The target was a bacterial DUF4253 domain-containing protein: MAEARNQDPFALIREAQTNGANFDLDTDAIIARLTQWQSLCSFRVVRAEYDTVEIEFDTLPKDQDAFARELYEFCPDLVDQGTGCMAELLELAEESGQPIAPETQKLIEGVDFEDENYGIEILKREVEQGKKVTLWWD

The starting design was an antibody Fv, numbered sequentially along each chain: VH: EVQLVESGGGLVQPGRSLRLSCAASGFISPGDPMHWARQVPGKGLEWVSGIIQKISLIEYADSVKGRFAMSRDNAKNSLYLEMNSLRTEDTALYYCAKQSPRTHKNRDFYISVWGQGTTVTVSS VL: DIQMTQSPSSLSASVGDRVTITCRASQSIGSYLSWYQQKPGKAPKLLINSASTLQSGVPPWFSGSGSGTDFTLTISSLQPEDFATYYCQQDKNLPLTFGQGTKVEIK

Predicted structure:
């Protein structure tokens, strides 16, 4: 890692002035939350836009269930517009006669879609398997 | 709010190829189905193709299957439609469209955003 | 594929008239039905999602009803700005399919 990037791990966020104004999150609030994550794991901000932050994890937090719930609290659309829609998306694929991709089958294996929090479980698995998350606030 | 802007339309001869682009002005979740639809002037709307990246699904209308290829580039926040072996019947205004769930607890997907369209004319 | 049959294909009406447009699906689509308004040279504008949910900013004289296979768009008192073409569209299955449209013209 270059010395300059280690001095400000959030430089991309500051340059982009990333915010979640629709969720009352300014740039400083986003950086403050990510600063708290530095005590839980090692990660890098690899891209930032005005409403988007992409993070790659070098290590993951010990308590993955708690971290997934925190991700949902911090960026609700990860579930509300993402993993929480998987039951409906899979039904659409099935009714359209499309096979489910192997990587998707692995992600959802054993998921209880009757659990109202199944989206948080899938989000946890995405982070565990991909070591990556894209946060956004629309 | 997400806005969609199509480009790349034009006049081409039958049998040729054209690539349409759809640039988004905000983040589009990989879980949001994205579509191309078309409309012949004075006629109705016809679905052309759709992509749901979250589950690796791409599907096409029978009329374009094998000739068109849809793709999505997350880094550029863009969708593409590669149209090959174009026919006069492909002449239309092509729209990019985004489906969204209504609320967190009511996952009724509906098309929430349309672009303004880009015109493709296939003529000798 | 789910076929959407819209009726009538066109109609003539006066300002203040009650207008009813019907849409029938070839199989049950639950409430996965949207209504669009389209004016010449414009993209479709969503009026109603989920069969009956009015979009923000849509005038209150628009309403939608139905479930399963039979759906209705009602314009309770037609206004000058409501002369347009209306489409129903199912979003239960791919391919997404549209009704052929109903053109509402001034009498």
């Amino acid at each position: 890692m270059a010395e300059a990037r280690n001095q400000d791990p959030f430089a991309l966020i500051r340059e982009a002035q990333t915010n979640g104004a629709n969720f009352d999150l300014d740039t400083d609030a986003i950086i403050a939350r990510l600063t708290q994550w530095q005590s839980l794991c090692s990660f890098r901000v690899v891209r930032a836009e005005y409403d988007t932050v992409e993070i790659e994890f070098d290590t993951l937090p010990k308590d993955q269930d708690a971290f997934a719930r925190e991700l949902y609290e911090f960026c609700p659309d990860l579930v509300d517009q993402g993993t929480g829609c998987m039951a409906e998306l899979l039904e659409l694929a099935e009714e359209s006669g499309q096979p489910i991709a192997p990587e998707t089958q692995k992600l959802i294996e054993g998921v209880d879609f009757e659990d109202e929090n199944y989206g948080i479980e899938i989000l946890k698995r995405e982070v565990e398997q991909g070591k990556k998350v894209t946060l956004w606030w629309d | 709010e997400v806005q969609l802007v199509e480009s790349g339309g034009g006049l081409v001869q039958p049998g040729r190829s054209l690539r349409l682009s759809c640039a988004a002005s905000g983040f589009i979740s990989p879980g949001d189905p994205m579509h191309w639809a078309r409309q012949v002037p004075g006629k109705g709307l016809e679905w052309v193709s759709g992509i749901i990246q979250k589950i690796s699904l791409i599907e096409y209308a029978d009329s374009v299957k094998g000739r068109f290829a849809m793709s999505r580039d997350n880094a550029k926040n863009s969708l593409y439609l590669e149209m090959n072996s174009l026919r006069t019947e492909d002449t239309a205004l092509y729209y990019c469209a985004k489906q969204s769930p209504r609320t967190h607890k009511n996952r009724d997907f509906y098309i929430s955003v349309w672009g303004q369209g880009t015109t493709v004319t296939v003529s000798s | 594929d789910i076929q959407m049959t819209q009726s009538p294909s066109s109609l003539s009406a006066s300002v203040g008239d009650r207008v009813t447009i019907t849409c029938r699906a070839s199989q049950s689509i639950g409430s996965y039905l949207s209504w669009y308004q389209q004016k010449p040279g414009k993209a479709p504008k969503l009026l109603i999602n989920s069969a009956s949910t009015l979009q923000s900013g849509v005038p209150p004289w628009f309403s939608g009803s139905g479930s399963g296979t039979d759906f209705t768009l009602t314009i309770s008192s037609l206004q000058p700005e409501d002369f347009a073409t209306y489409y129903c569209q199912q979003d239960k299955n791919l391919p997404l399919t549209f009704g052929q449209g109903t053109k509402v013209e001034i009498k």

Every structure and effect described here was computed rather than measured.

The first candidate carried heavy-chain K54L/I111V, and relative to the starting design, predicted binding improved. In CDR-H2, leucine kept the lysine's packing on target M86 and L89 but gave up its salt bridge with target E126. Those greasy neighbours may suit an uncharged side chain better. Position 111 had no steady contact either way, while heavy-chain R102 gained a salt bridge with target E95. Both changes were carried forward.

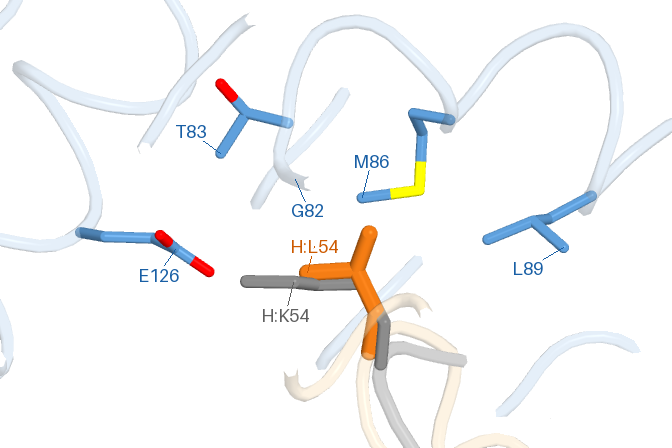
Heavy-chain K54L near target M86, L89 and E126, with the old side chain gray, the new one orange and target residues blue. Throughout, dashed lines are the polar contacts of just the one model drawn; the text goes by what most predictions agree on, which may be fewer bonds.

Heavy-chain L54V/L57P seemed to hurt predicted binding badly. The shorter valine lost target M86 and only grazed L89, while position 57 moved from target Q98 to P99 and A101. The antibody adopted a different pose, perhaps because valine lacked reach or proline constrained the loop.

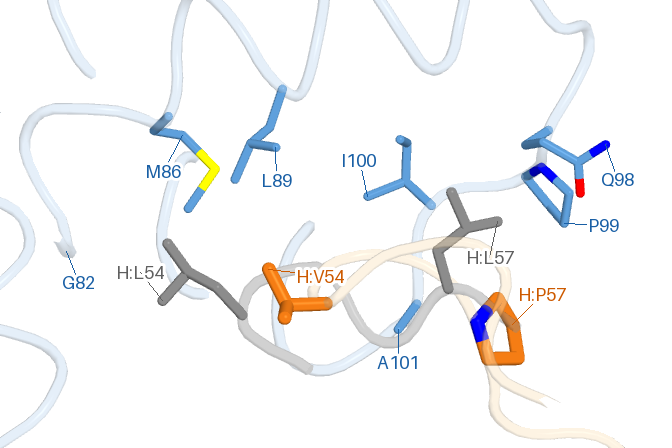
Heavy-chain L54V/L57P near target M86, L89, Q98, P99 and A101.

Heavy-chain G31L/I55V/S56N was predicted to bind far more weakly than the best design so far. Leucine in CDR-H1 added packing on target G82, M86 and L89, but position 55 exchanged target M86, L89, L90 and T104 for A93. Position 56 lost its hydrogen bond to target E103, and heavy-chain S29 lost its bond to the target Q81 backbone. The added bulk apparently could not repay these losses.

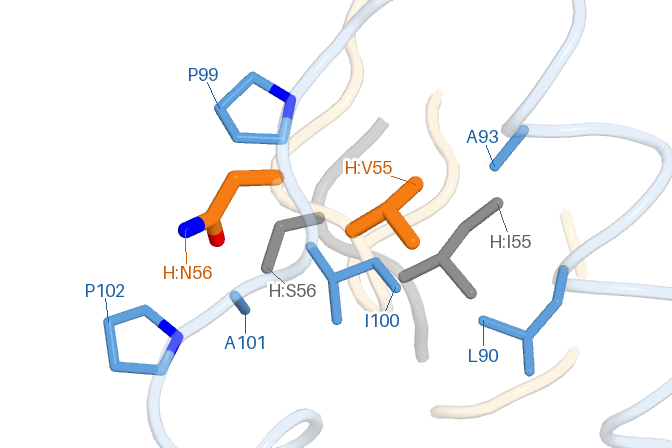
Heavy-chain I55V/S56N near target L90, A93 and A101, with the old binder laid onto the new pose.

With heavy-chain S29T/S56T/T103V, predicted binding deteriorated. Threonine at 29 preserved serine's contacts with target Q81 and W136. At 56 it packed on target A101 and E103 but no longer hydrogen-bonded to E103, a plausible cost even though the hydroxyl remained. Position 103 in CDR-H3 moved from target E88 to C85.

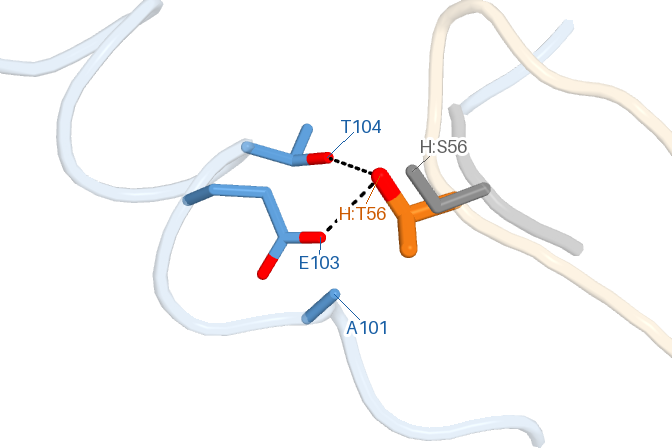
Heavy-chain S56T near target A101, E103 and T104.

Heavy-chain F27H seemed to matter little for predicted binding. Phenylalanine had rested on strand residues T134 and W136 of the target, and histidine retained only W136. A smaller, more polar ring was evidently tolerated, but the change was not kept.

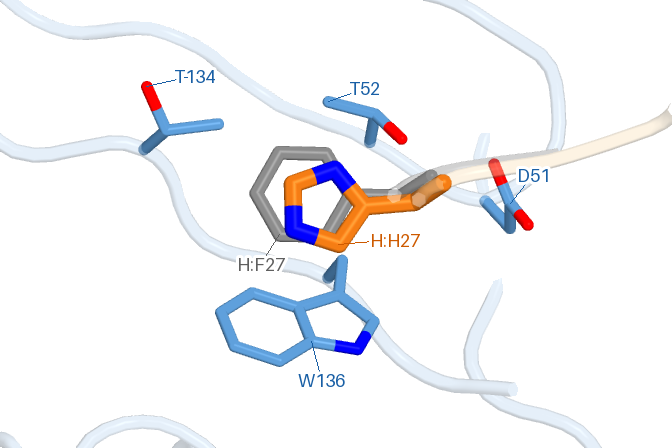
Heavy-chain F27H near target T134 and W136.

Heavy-chain H104K with light-chain N93H left expected binding about level with the best design so far. Lysine, like the histidine before it, only brushed target E88. In CDR-L3, the new histidine turned glancing contacts into packing on target E95 and a hydrogen bond to its backbone, without net benefit.

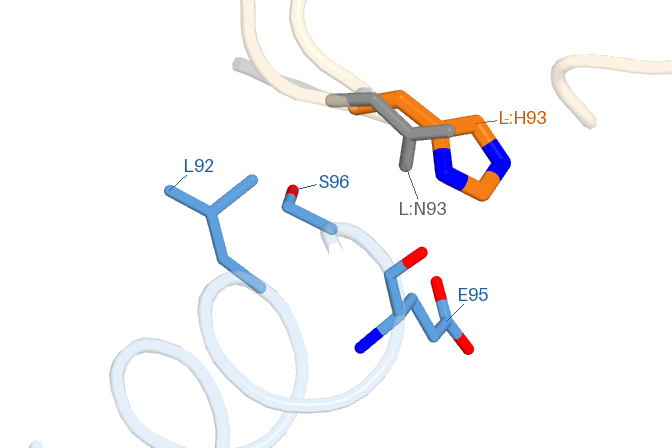
Light-chain N93H near target L92, E95 and S96.

For light-chain N93G/L94E, predicted binding deteriorated sharply. Position 93 remained marginal. Glutamate at 94 still packed on target L92 but lost the leucine's packing and backbone hydrogen bond with target S96, and heavy-chain R102 lost its salt bridge. A carboxylate probably fitted poorly beside a leucine on this acidic helix, though the glycine may also have loosened the loop.

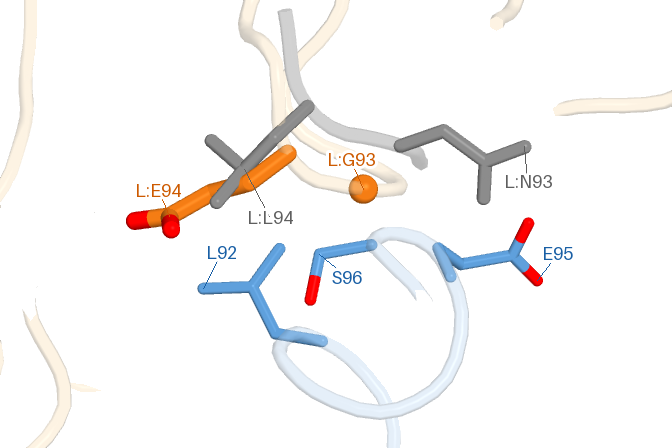
Light-chain N93G/L94E near target L92, E95 and S96.

Heavy-chain F27N with light-chain D91I seemed to hurt predicted binding. Asparagine kept target W136 and lost T134, while light-chain position 91 lost a faint contact with target L92. Since histidine had shed T134 harmlessly, the missing ring or the light-chain change was the likelier cause.

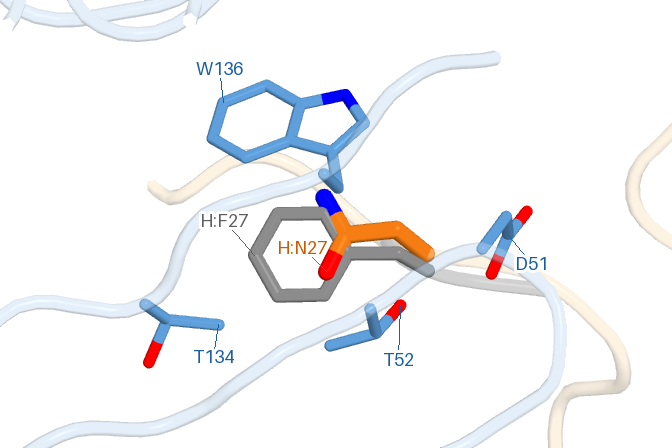
Heavy-chain F27N near target T134 and W136.

Heavy-chain P101I/N106I with light-chain L94A was predicted to bind far more weakly than the best design so far. Isoleucine at 101 matched proline's packing on target C85 and L89, and position 106 lost a slight touch on target D80. Alanine at 94 lost hold of target L92 and S96, presumably being too short, and heavy-chain R102 switched from target E95 to D77. Removing proline may also have unsettled CDR-H3.

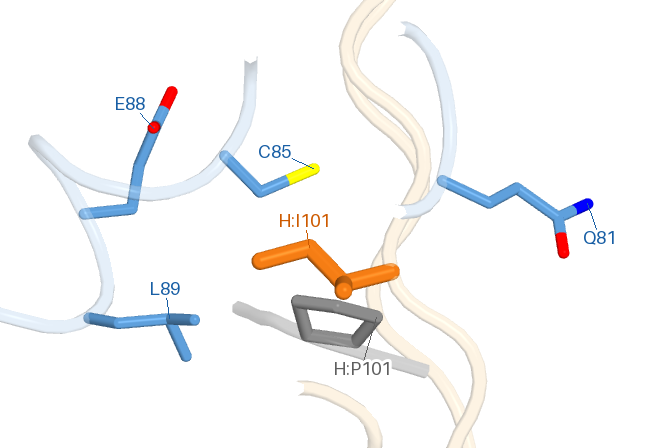
Heavy-chain P101I near target C85 and L89.

With heavy-chain G31A, predicted binding improved. Glycine had only skimmed target Q81 and L89, whereas alanine packed on target G82 and C85. Its methyl group probably filled a small gap against the target's glycine, and may have steadied CDR-H1. This change was carried forward.

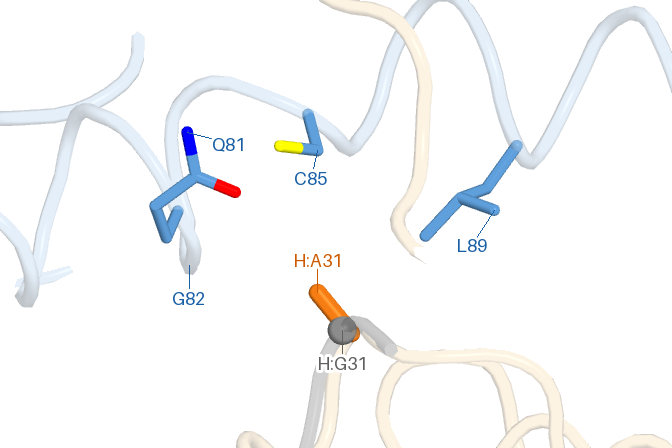
Heavy-chain G31A near target Q81, G82, C85 and L89.

Heavy-chain D32L/T103S/H104R seemed to help predicted binding. Neither D32 nor H104 had held a steady contact in the best design so far. Now leucine packed on target Q81, and arginine packed on target F23 and D80 and formed salt bridges with D77 and D80. Position 103 let go of target C85.

The pose shifted, giving heavy-chain F27 a backbone hydrogen bond to target D51 and setting heavy-chain P33 on target L89 and L92, although heavy-chain A31 and I55 lost some packing. Removing an acid and adding a base plausibly suited this acidic surface, but the contributions could not be separated. All three changes were carried forward.

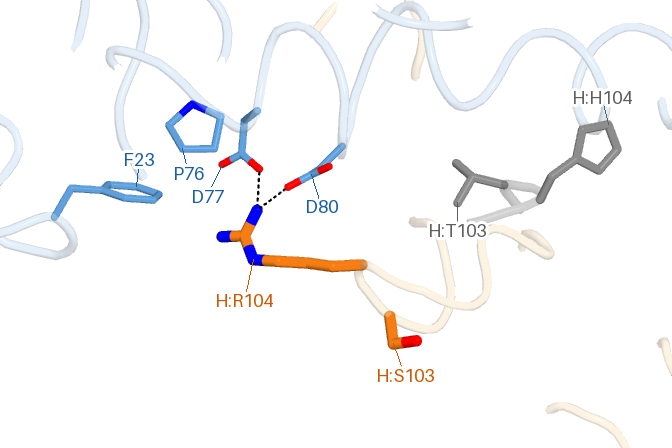
Heavy-chain T103S/H104R near target F23, D77 and D80, with the old binder laid onto the new pose.

Heavy-chain F27V/P101F was expected to bind more weakly than the best design so far. Valine kept the packing on target T52, T134 and W136 but lost the backbone bond to D51. Phenylalanine at 101 retained target Q81 and C85, adding L89 and a backbone hydrogen bond to Q81. Heavy-chain I58 lost its backbone bond to target Q98. These mixed exchanges did not clearly explain the decline.

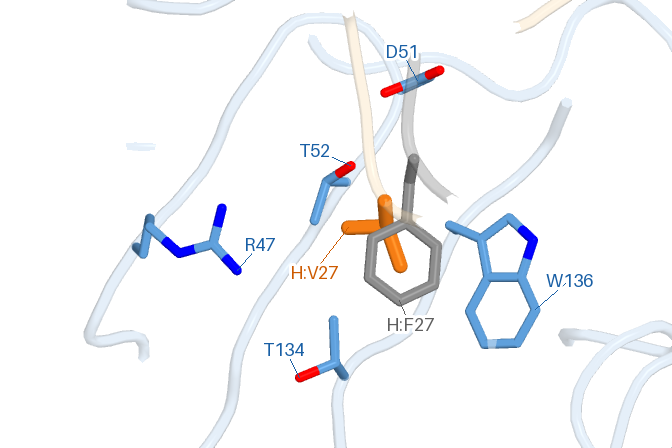
Heavy-chain F27V near target D51, T52, T134 and W136.

With heavy-chain S112D, predicted binding remained essentially unchanged. Neither side chain at this CDR-H3 position made steady contact, so the added charge was probably too remote to matter. The change was not kept.

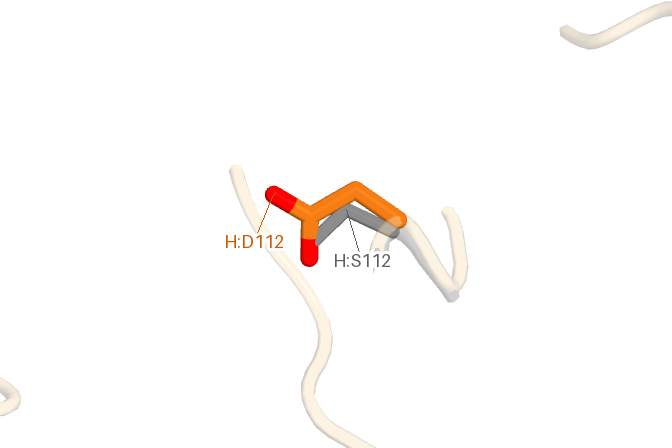
Heavy-chain S112D, with no target residue close enough to be drawn.

Heavy-chain A31L/R104K seemed to hurt predicted binding severely. Leucine kept target G82 and added T83, but heavy-chain F27 lost its bond to target D51, possibly through crowding. Lysine still packed on target D80 yet lost F23 and the salt bridges. Positive charge alone thus appeared insufficient, since lysine lacks the broad, flat group with which arginine can span neighbouring carboxylates.

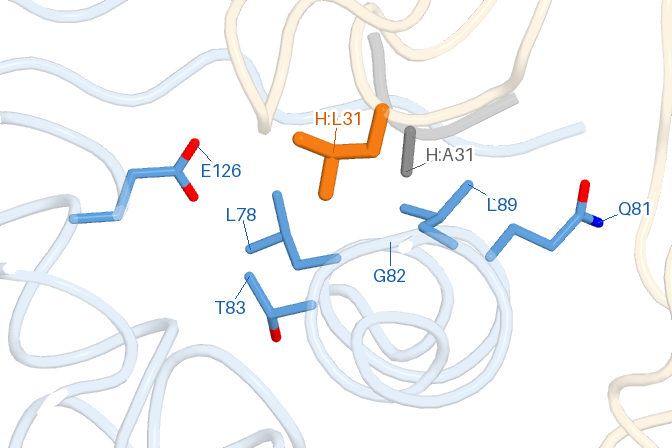
Heavy-chain A31L near target G82 and T83.

Heavy-chain S29L/I52K/I58L was predicted to bind far more weakly than the best design so far. Leucine at 29 lost serine's hydrogen bond to the target Q81 backbone and its packing on W136. Position 52 still packed on target L89, now with a charged side chain, and position 58 kept its backbone bond to target Q98. The pose shifted and heavy-chain F27 came away from target D51, T134 and W136, suggesting that the serine had helped anchor CDR-H1.

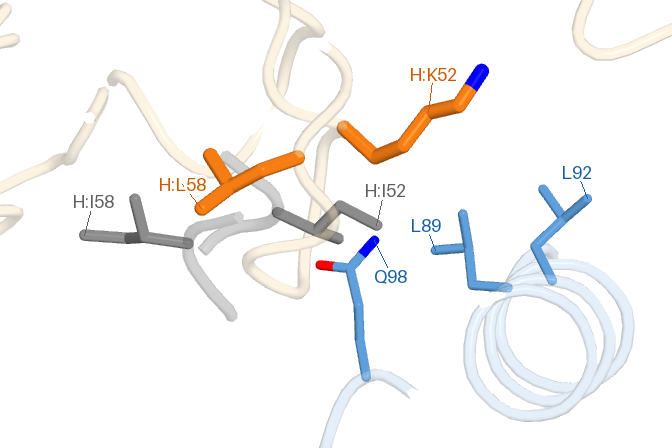
Heavy-chain I52K/I58L near target L89, L92 and Q98.

With light-chain Y32F, predicted binding stayed about the same. The CDR-L1 tyrosine had only grazed target E91, and phenylalanine made no steady contact, so the hydroxyl seemed dispensable. The change was not kept.

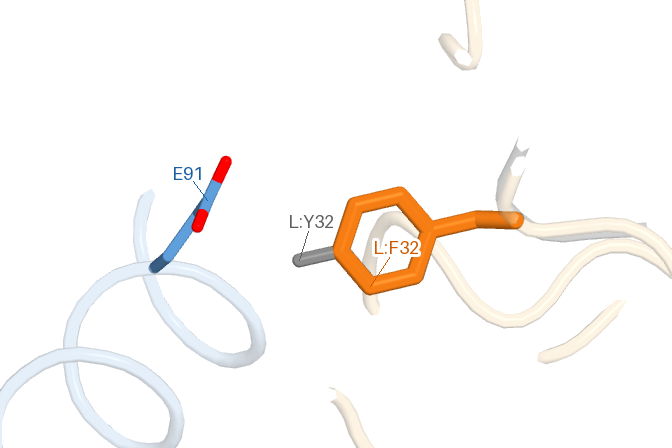
Light-chain Y32F near target E91.

The best design overall combined heavy-chain G31A/D32L/K54L/T103S/H104R/I111V with the original light chain. Its interface was modelled with confidence, and it was predicted to bind far better than the starting design.

Its sequences were: VH: EVQLVESGGGLVQPGRSLRLSCAASGFISPALPMHWARQVPGKGLEWVSGIIQLISLIEYADSVKGRFAMSRDNAKNSLYLEMNSLRTEDTALYYCAKQSPRSRKNRDFYVSVWGQGTTVTVSS VL: DIQMTQSPSSLSASVGDRVTITCRASQSIGSYLSWYQQKPGKAPKLLINSASTLQSGVPPWFSGSGSGTDFTLTISSLQPEDFATYYCQQDKNLPLTFGQGTKVEIK

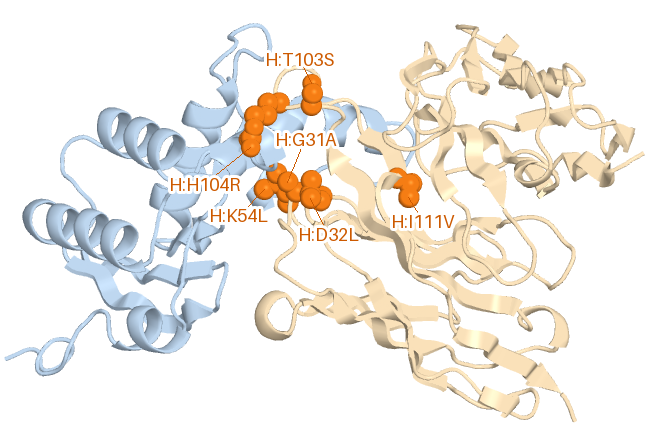
The final complex, with the target pale blue, the binder pale orange and the side chains that differ from the start shown as orange spheres.

The predictions favored hydrophobic cover for target C85, M86, L89 and L92, supplied by heavy-chain P33, I52, L54, I55, P101 and F109 and light-chain L94. On the acidic patch at target D77 and D80 they favored arginine at heavy-chain 104, alongside R107. In heavy-chain CDR-H1, they favored a ring at 27 against target W136, a small hydroxyl side chain at 29 for the target Q81 backbone, alanine at 31 against target G82, and leucine at 32 on Q81. Serine at heavy-chain 56 maintained the hydrogen bond to target E103.

The predictions argued against leucine at heavy-chain 29 or 31, shorter side chains at 54 or 55, proline at 57, replacing P101, exchanging R104 for lysine, and a small or acidic residue at light-chain 94. Each was tried only in combination, so these cautions remained inferences. Of the changes retained, only heavy-chain G31A was shown to help predicted binding on its own.